# Mutating a minibinder against a Rhodanobacter membrane protein

Our target is a putative membrane protein from an unclassified Rhodanobacter, possibly just one domain of it.

Target sequence: MTMRYSQRALVSALFLGFAWTSAAQSDNTGGGKGGLSAADTVFIENAAKDGMAEVQMGQMAISKSSDDQVKQLAQHIVDDHTKANVALKTLAESKKVSFPSNTANDAQKQSDGLKATKGTSFDQAWSKAMVKDHQDAIKMFTDEGKQTKDTDIQQFVKTTLPTLKSHLESAQKLAAVPDARDKAMDQATKSMSSTMDNTPASVSTAKASAAIPVPAPTAATGAKH

Starting binder: MYDFSEKENKELFKEYQKLMSEKGKHDVSYFDAQLLLTKLQKEAGGKLNSVEDVIKAMKKALA

This is the structural model for those sequences.
């Protein structure tokens, strides 16, 4: 009954900002004084770019959608990715890693394409994009959490993954309403269940940055063993 | 930065840099600008729908 260590309150758990900031100072040794690897630096850059892109996409849904549930998820995405990027910027500065100056090019093209959609298709297209984006992010964060020696990055991954999974679940429900109920869900499930585990939380490839969750680039079949 | 076009977002970032430099801050990032704009949109209830409206809000907030 004394479970007050790492995990406490779910709700206030949005913050993030409180817990791991103090932990970073206590275990600043990076799990045995390991410095940042090239993979760690790439993760920071891609996570930052993805987070800024998700905020931009969330703002678009807040302004264009007339569906209250889409707007509600979009607001959560804006709030949560903004907070995650605040934390990530602090982490990057402490490691002397530059924070990127723009979003990924794929995100801008995706945003432009969605901006051009009319009427009834926007909510579905946005929800499908959020499913794919969050599947990619969960893969990237999971892979980084397994391979990084840096305890600050480990903590950032552990703190952020539950939020990404919550966003994914909400986006999947929105994408499944009317037409996409079968195809979008089927694609996402196959990508995760056929390659790594029965749970969507575990992925083996660090390709989650801007990659679509479609398993084409990681050749999920290749990791089939 | 926000749901505007790439050209508009670059214009917004340049204006943010200008306003911050007038306050003595010259090492601001694109994310810092996004953070401010996100806060301003929340305060405006999502009603800052043009680059001009955003710039006006930025000037007021940074005054």

Every structure and effect here is a model's prediction, untested by experiment.

Mutant 1. We begin with K10E, at a binder lysine with no lasting target contact. This variant should bind about as well as the parent sequence, so we keep the parent. Glu10 only grazes target Thr103, probably too little for its charge to matter.

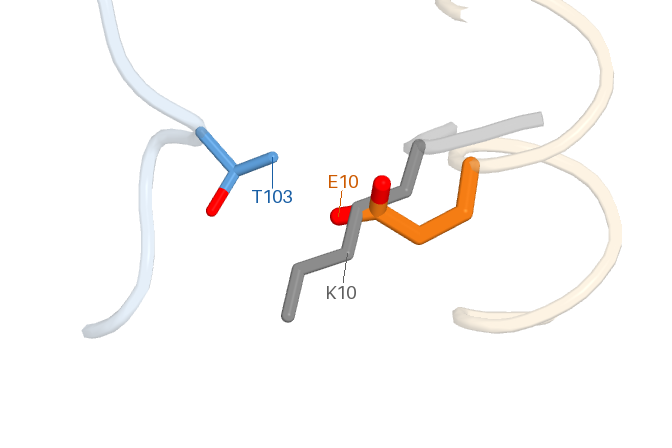
K10E near target Thr103, with the old side chain gray, the new one orange and target residues blue. Each close-up shows one of several predicted models, with close polar atoms joined by dashes; the discussion ignores those that don't recur across predictions.

Mutant 2. Y2K replaces a loop tyrosine resting on target Gln59. Should it be adopted, the model expects a weaker hold on the target. No reliable pose emerges, but lysine may lack the flat surface that tyrosine offers.

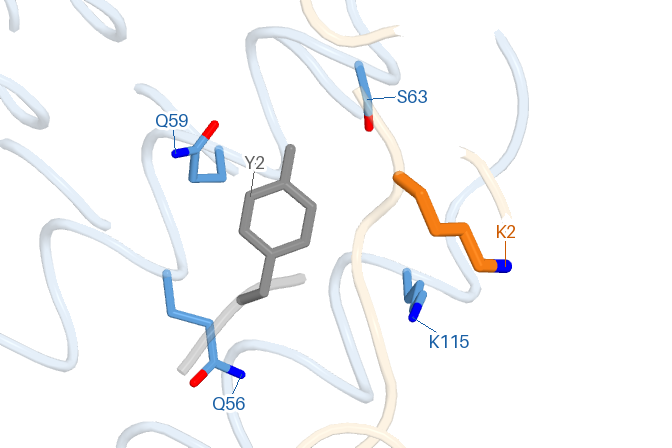
Y2K, overlaid on the parent pose, near target Gln59 and Ser63.

Mutant 3. In the binder's second helix, Phe31 nestles among target Met52, Asn85, Val86, Lys89 and Phe99. Swap in F31V and we get a much weaker predicted binder. Its placement is uncertain; valine is probably too small for this largely nonpolar pocket.

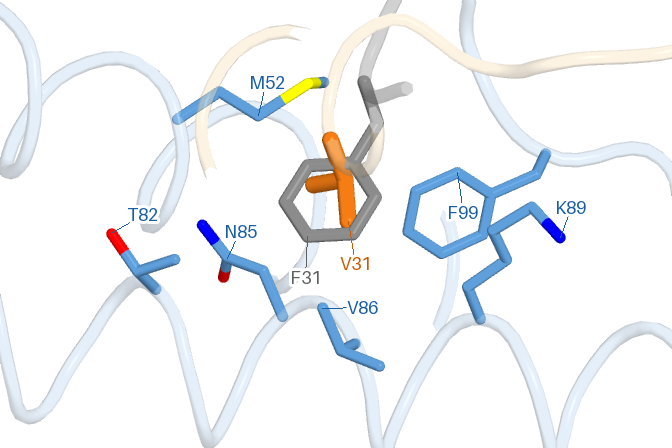
F31V with target Met52, Asn85, Lys89 and Phe99.

Mutant 4. E6S/K42T changes a glutamate lying against target Gln108 and a lysine salt-bridged to target Asp79. As a variant of the parent sequence, it is a weaker binder in the model, with no dependable pose. Threonine cannot form that salt bridge, but either shortening could be responsible.

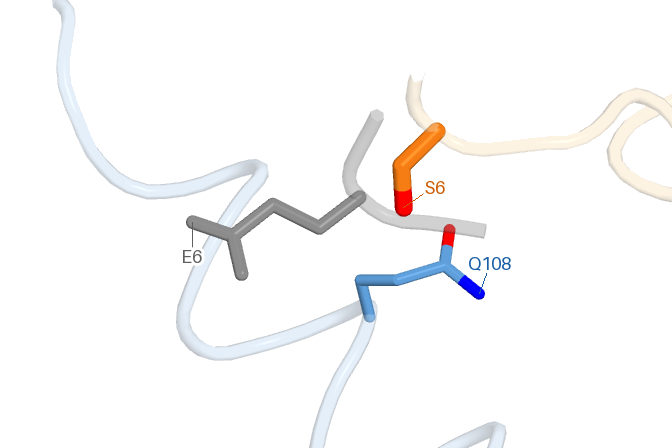
E6S beside target Gln108.

Mutant 5. Y2K/Q34L revisits the tyrosine on target Gln59 and replaces Gln34, which touches target Met52 and Val55 and hydrogen-bonds to the Met52 backbone. The predicted verdict is strongly destabilizing for binding. The pose is unresolved, but the drop exceeds that of Y2K alone, suggesting leucine fits poorly here.

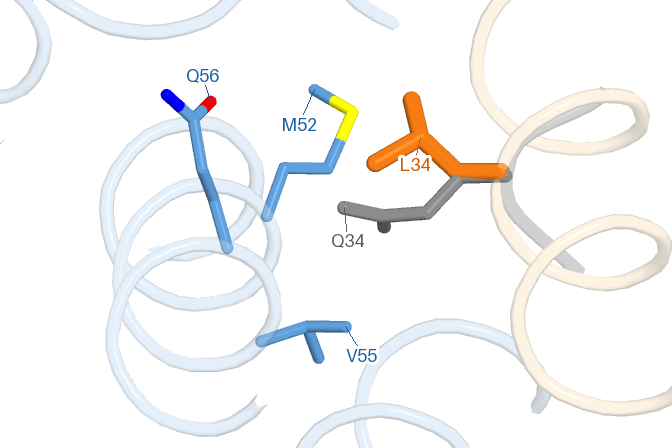
Q34L, overlaid on the parent pose, near target Met52 and Val55.

Mutant 6. F31L returns to the ring held between target Met52, Lys89 and Phe99. This variant should bind less tightly than the parent sequence. It too lacks a trustworthy pose, though it suffers less than valine, perhaps because leucine fills more of the pocket.

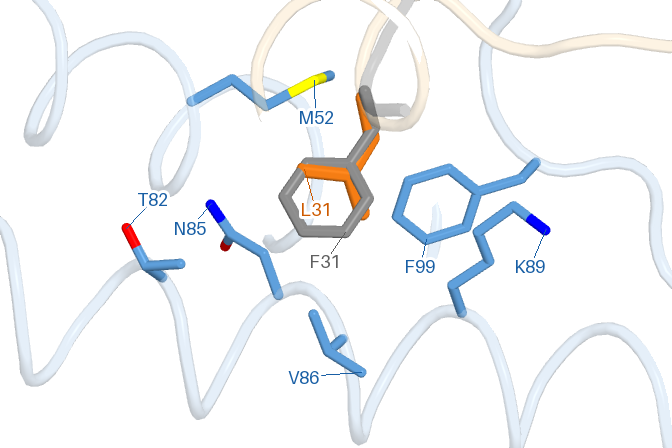
F31L with target Met52, Lys89 and Phe99.

Mutant 7. Q34F/L35I/L37Y changes the second helix, where Gln34 meets target Met52 and Val55, Leu35 meets target Val86, and Leu37 has no regular partner. Should we adopt it, the target is predicted to be held far more tightly, so this becomes the parent sequence.

The pose shifts. Phe34 gives up the hydrogen bond but covers target Met52, Val55 and Gln56; Ile35 reaches target Asn85, Val86 and Lys89; Tyr37 remains unengaged. Binder Phe31 trades target Val86 for Ala48 and Leu88, while binder Glu6 leaves target Gln108. Broader nonpolar packing plausibly explains the gain, though no single mutation can claim it.

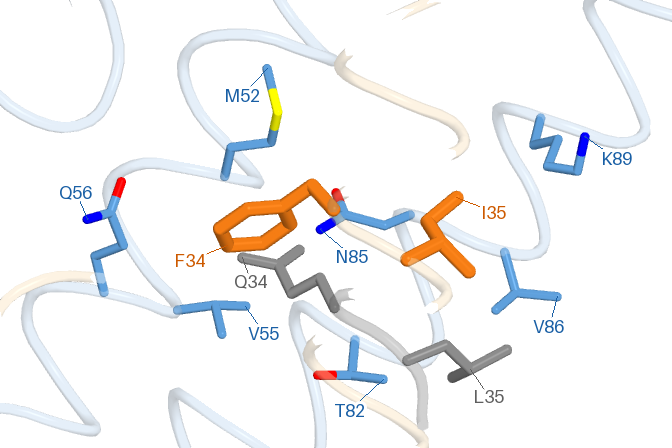
Q34F and L35I against target Met52, Val55, Gln56 and Val86.

Mutant 8. The binder's Phe31 now occupies the pocket by target Ala48 and Leu88, and Phe34 covers target Met52. Swap in F31R/F34A and predicted binding is far weaker, with no credible pose. Arginine would presumably bury a charge, while alanine leaves little to pack.

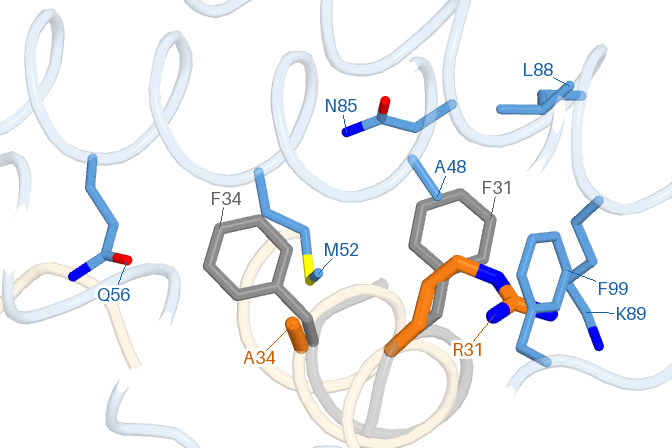
F31R/F34A, overlaid on the parent pose, near target Ala48, Met52 and Leu88.

Mutant 9. D3H/F31K/T38I alters the unengaged Asp3, the pocket-filling Phe31, and Thr38, which touches target Thr82. As a variant of the parent sequence, it is a far weaker predicted binder and cannot be placed reliably. Lysine in the pocket is my suspect, although it is not isolated.

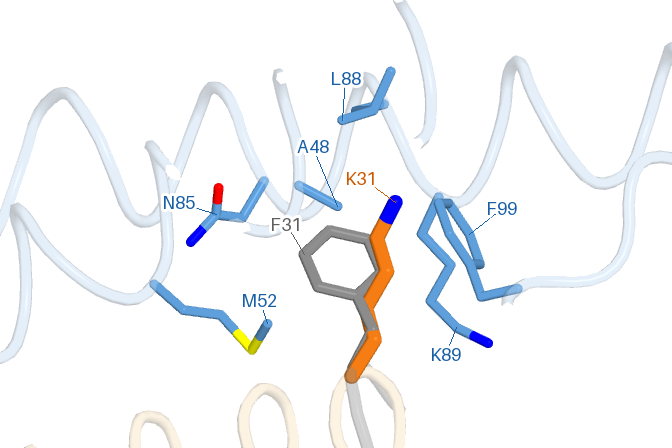
F31K, overlaid on the parent pose, near target Met52, Leu88 and Phe99.

Mutant 10. F4E/F31M replaces a loop phenylalanine brushing target Gln108 and Lys115, along with the pocket ring. The computed verdict is heavily destabilizing for binding, and the pose is uncertain. Flexible methionine may substitute poorly for a rigid ring, but Glu4 could contribute.

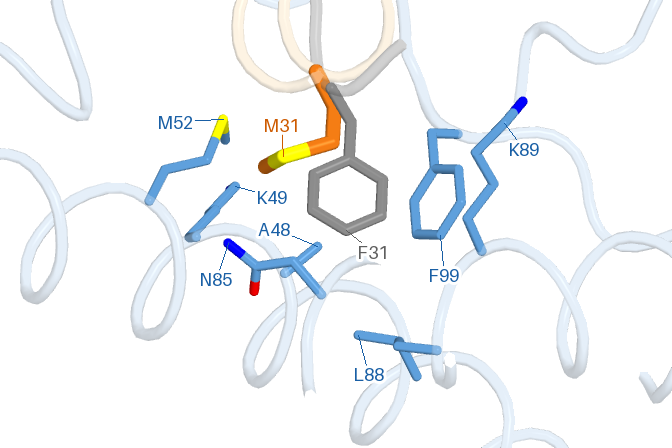
F31M, overlaid on the parent pose, near target Met52 and Phe99.

Mutant 11. F31E/F34L changes both binder rings that touch target Met52. This variant should bind far less tightly than the parent sequence. No convincing pose appears; burying a carboxylate is likely costly, and leucine covers less than phenylalanine.

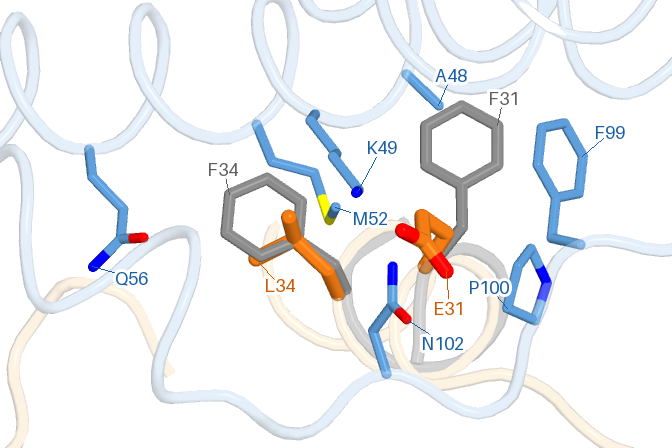
F31E/F34L, overlaid on the parent pose, near target Met52, Gln56 and Phe99.

Mutant 12. Next comes Y2K/I35K/T38V. Tyr2 touches target Gln59 and Met60 and hydrogen-bonds with Ser63 and Lys115; Ile35 contacts target Asn85, Val86 and Lys89; Thr38 meets target Thr82. Should this set be adopted, the modelled hold becomes much weaker. The pose is unclear, but Lys35 would bring positive charge near target Lys89, perhaps compounding the tyrosine's loss.

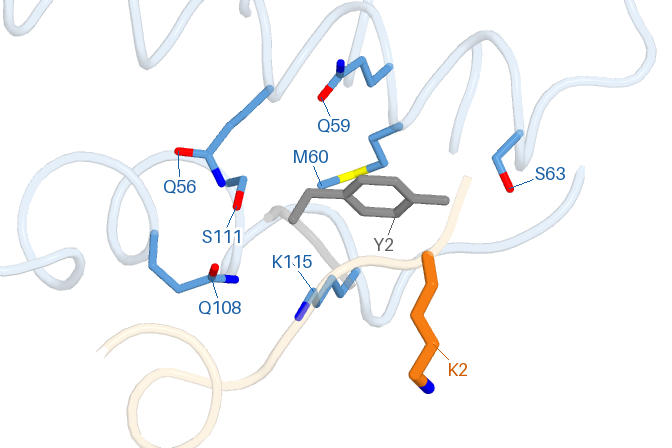
Y2K, overlaid on the parent pose, near target Gln59, Met60 and Ser63.

Mutant 13. Binder Lys39, in the second helix, has no stable partner. Swap in K39L and we have a stronger predicted binder, our new parent sequence. In a shifted pose, Leu39 leans on target Val86 and makes a backbone hydrogen bond with target Gln7. Binder Met1 picks up target Gln59 and Ile62 as Tyr2 leaves Gln59. Leucine probably extends the helix's nonpolar face.

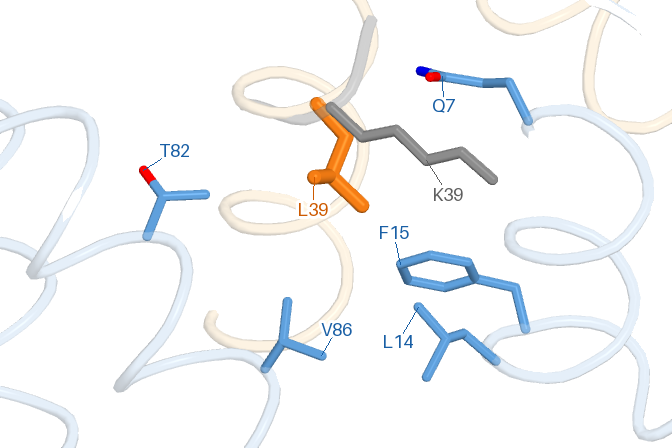
K39L, with the old binder overlaid on the new pose, near target Gln7, Phe15 and Val86.

Mutant 14. M1P/F34R replaces the methionine on target Gln59 and Ile62 and the ring on target Met52, Val55 and Gln56. As a variant of the parent sequence, it binds far more weakly in the model. Pro1 loses contact and Arg34 keeps only Met52, so reduced packing at either site may be the cause.

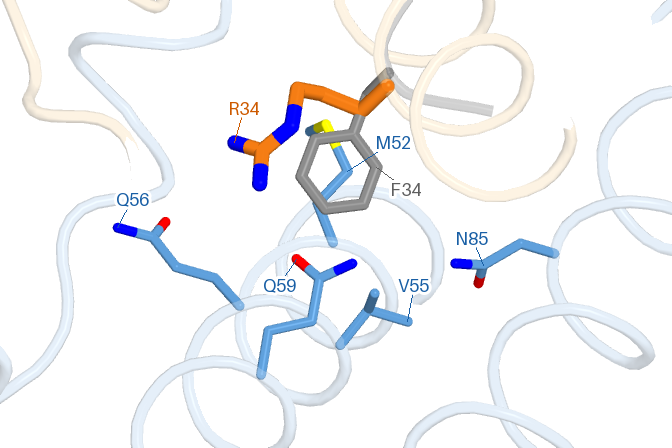
F34R beside target Met52, Val55 and Gln56.

Mutant 15. In F4Q/D32W, Phe4 merely skims target Lys115, while Asp32 salt-bridges to target Lys89 but sits near the like-charged target Glu93. The predicted verdict is severely destabilizing for binding, without a reliable pose. The salt bridge may outweigh that repulsion, although tryptophan's bulk or losing Phe4 could also matter.

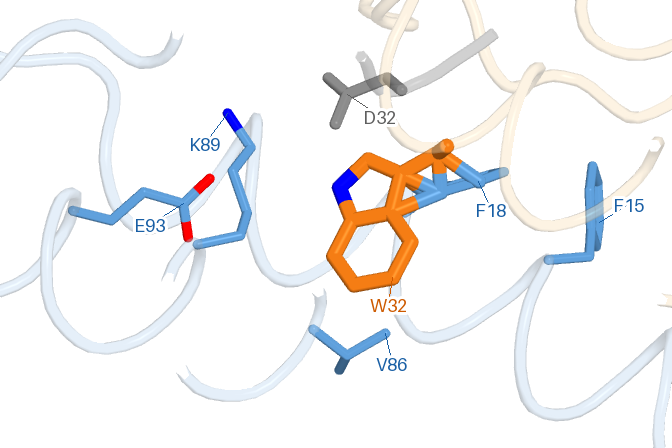
D32W near target Phe15, Lys89 and Glu93.

Mutant 16. Y16E/K25E changes a first-helix tyrosine on target Phe15 and a loop lysine on target Leu16. This variant should bind much less tightly than the parent sequence. The pose moves, neither glutamate holds a contact, and binder Met20 and Ile35 also leave those target residues. This greasy patch probably disfavors carboxylates.

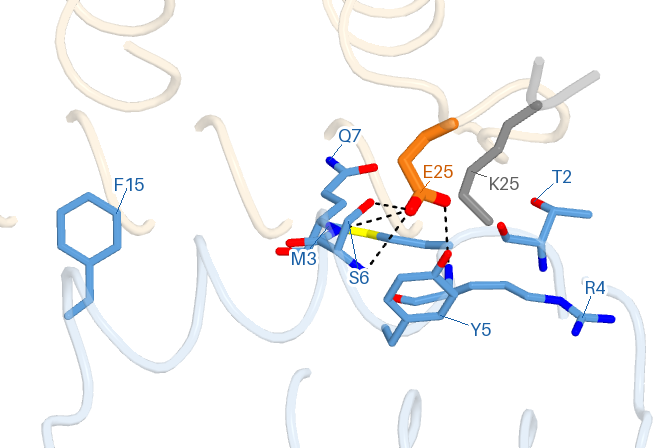
K25E with target Met3, Gln7 and Phe15.

Mutant 17. N9L/S21A lies in the first helix, where Asn9 lightly touches target Gln56 and Gln108 and Ser21 has no steady partner. Should it be adopted, we expect a tighter hold, and it becomes the parent sequence. Both sites' contacts are unchanged, though binder Ser29 gains target Phe99 and Tyr37 gains target Gln59. Local contacts do not explain the improvement; leucine and alanine may stabilize the helix.

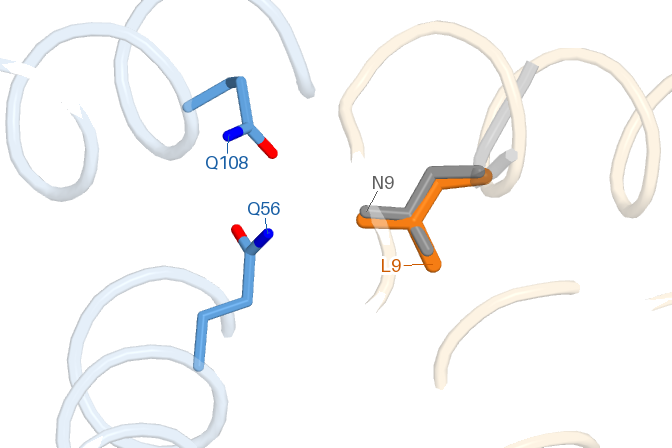
N9L near target Gln56 and Gln108.

Mutant 18. Binder Leu39 touches target Phe15 and Val86, Glu43 touches target Met3 and hydrogen-bonds to Gln7, and Leu62 rests on target Leu16. Swap in L39F/E43M/L62A and the predicted binder is far weaker. The pose shifts: Phe39 moves to target Leu10, Val11 and Leu14, Met43 lacks the hydrogen bond, and Ala62 meets Phe15 instead. The larger ring may displace the helix, but the mutations cannot be separated.

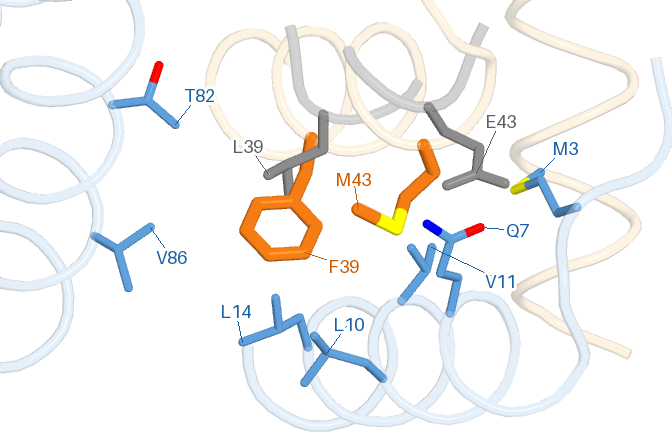
L39F/E43M near target Met3, Gln7, Val11 and Leu14.

The best design is therefore mutant 17, carrying N9L/S21A/Q34F/L35I/L37Y/K39L. It has a confidently modelled interface and is predicted to bind far better than the starting binder.

Final binder: MYDFSEKELKELFKEYQKLMAEKGKHDVSYFDAFILYTLLQKEAGGKLNSVEDVIKAMKKALA

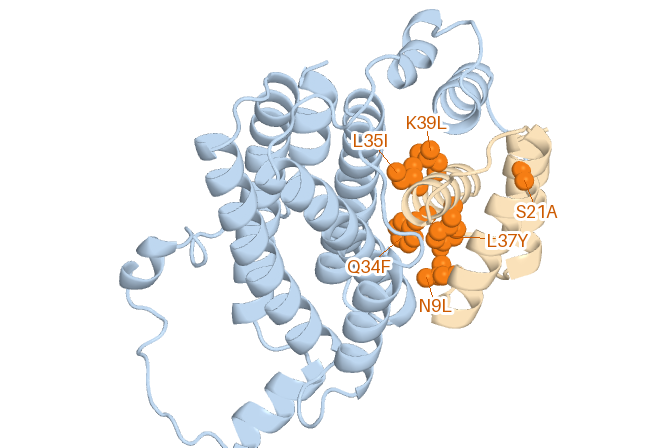
The final complex, with the target pale blue, the binder pale orange and side chains that differ from the start as orange spheres.

So what does this target want? The predictions favor a nonpolar face on the binder's second helix: Phe31 in the pocket around target Met52, Leu88 and Phe99, Phe34 over target Met52 and Val55, and aliphatic Ile35 and Leu39 against target Phe15 and Val86. Binder Tyr16, Met20 and Leu62 add cover for target Phe15 and Leu16.

Around the edge, the models support keeping binder Asp32 paired with target Lys89, Lys42 with target Asp79, and Glu43 with target Gln7, though none was changed alone. They disfavor shrinking Phe31 or putting lysine at position 2 and, judging from combined mutations, placing charge at binder positions 16, 31, 34 or 35.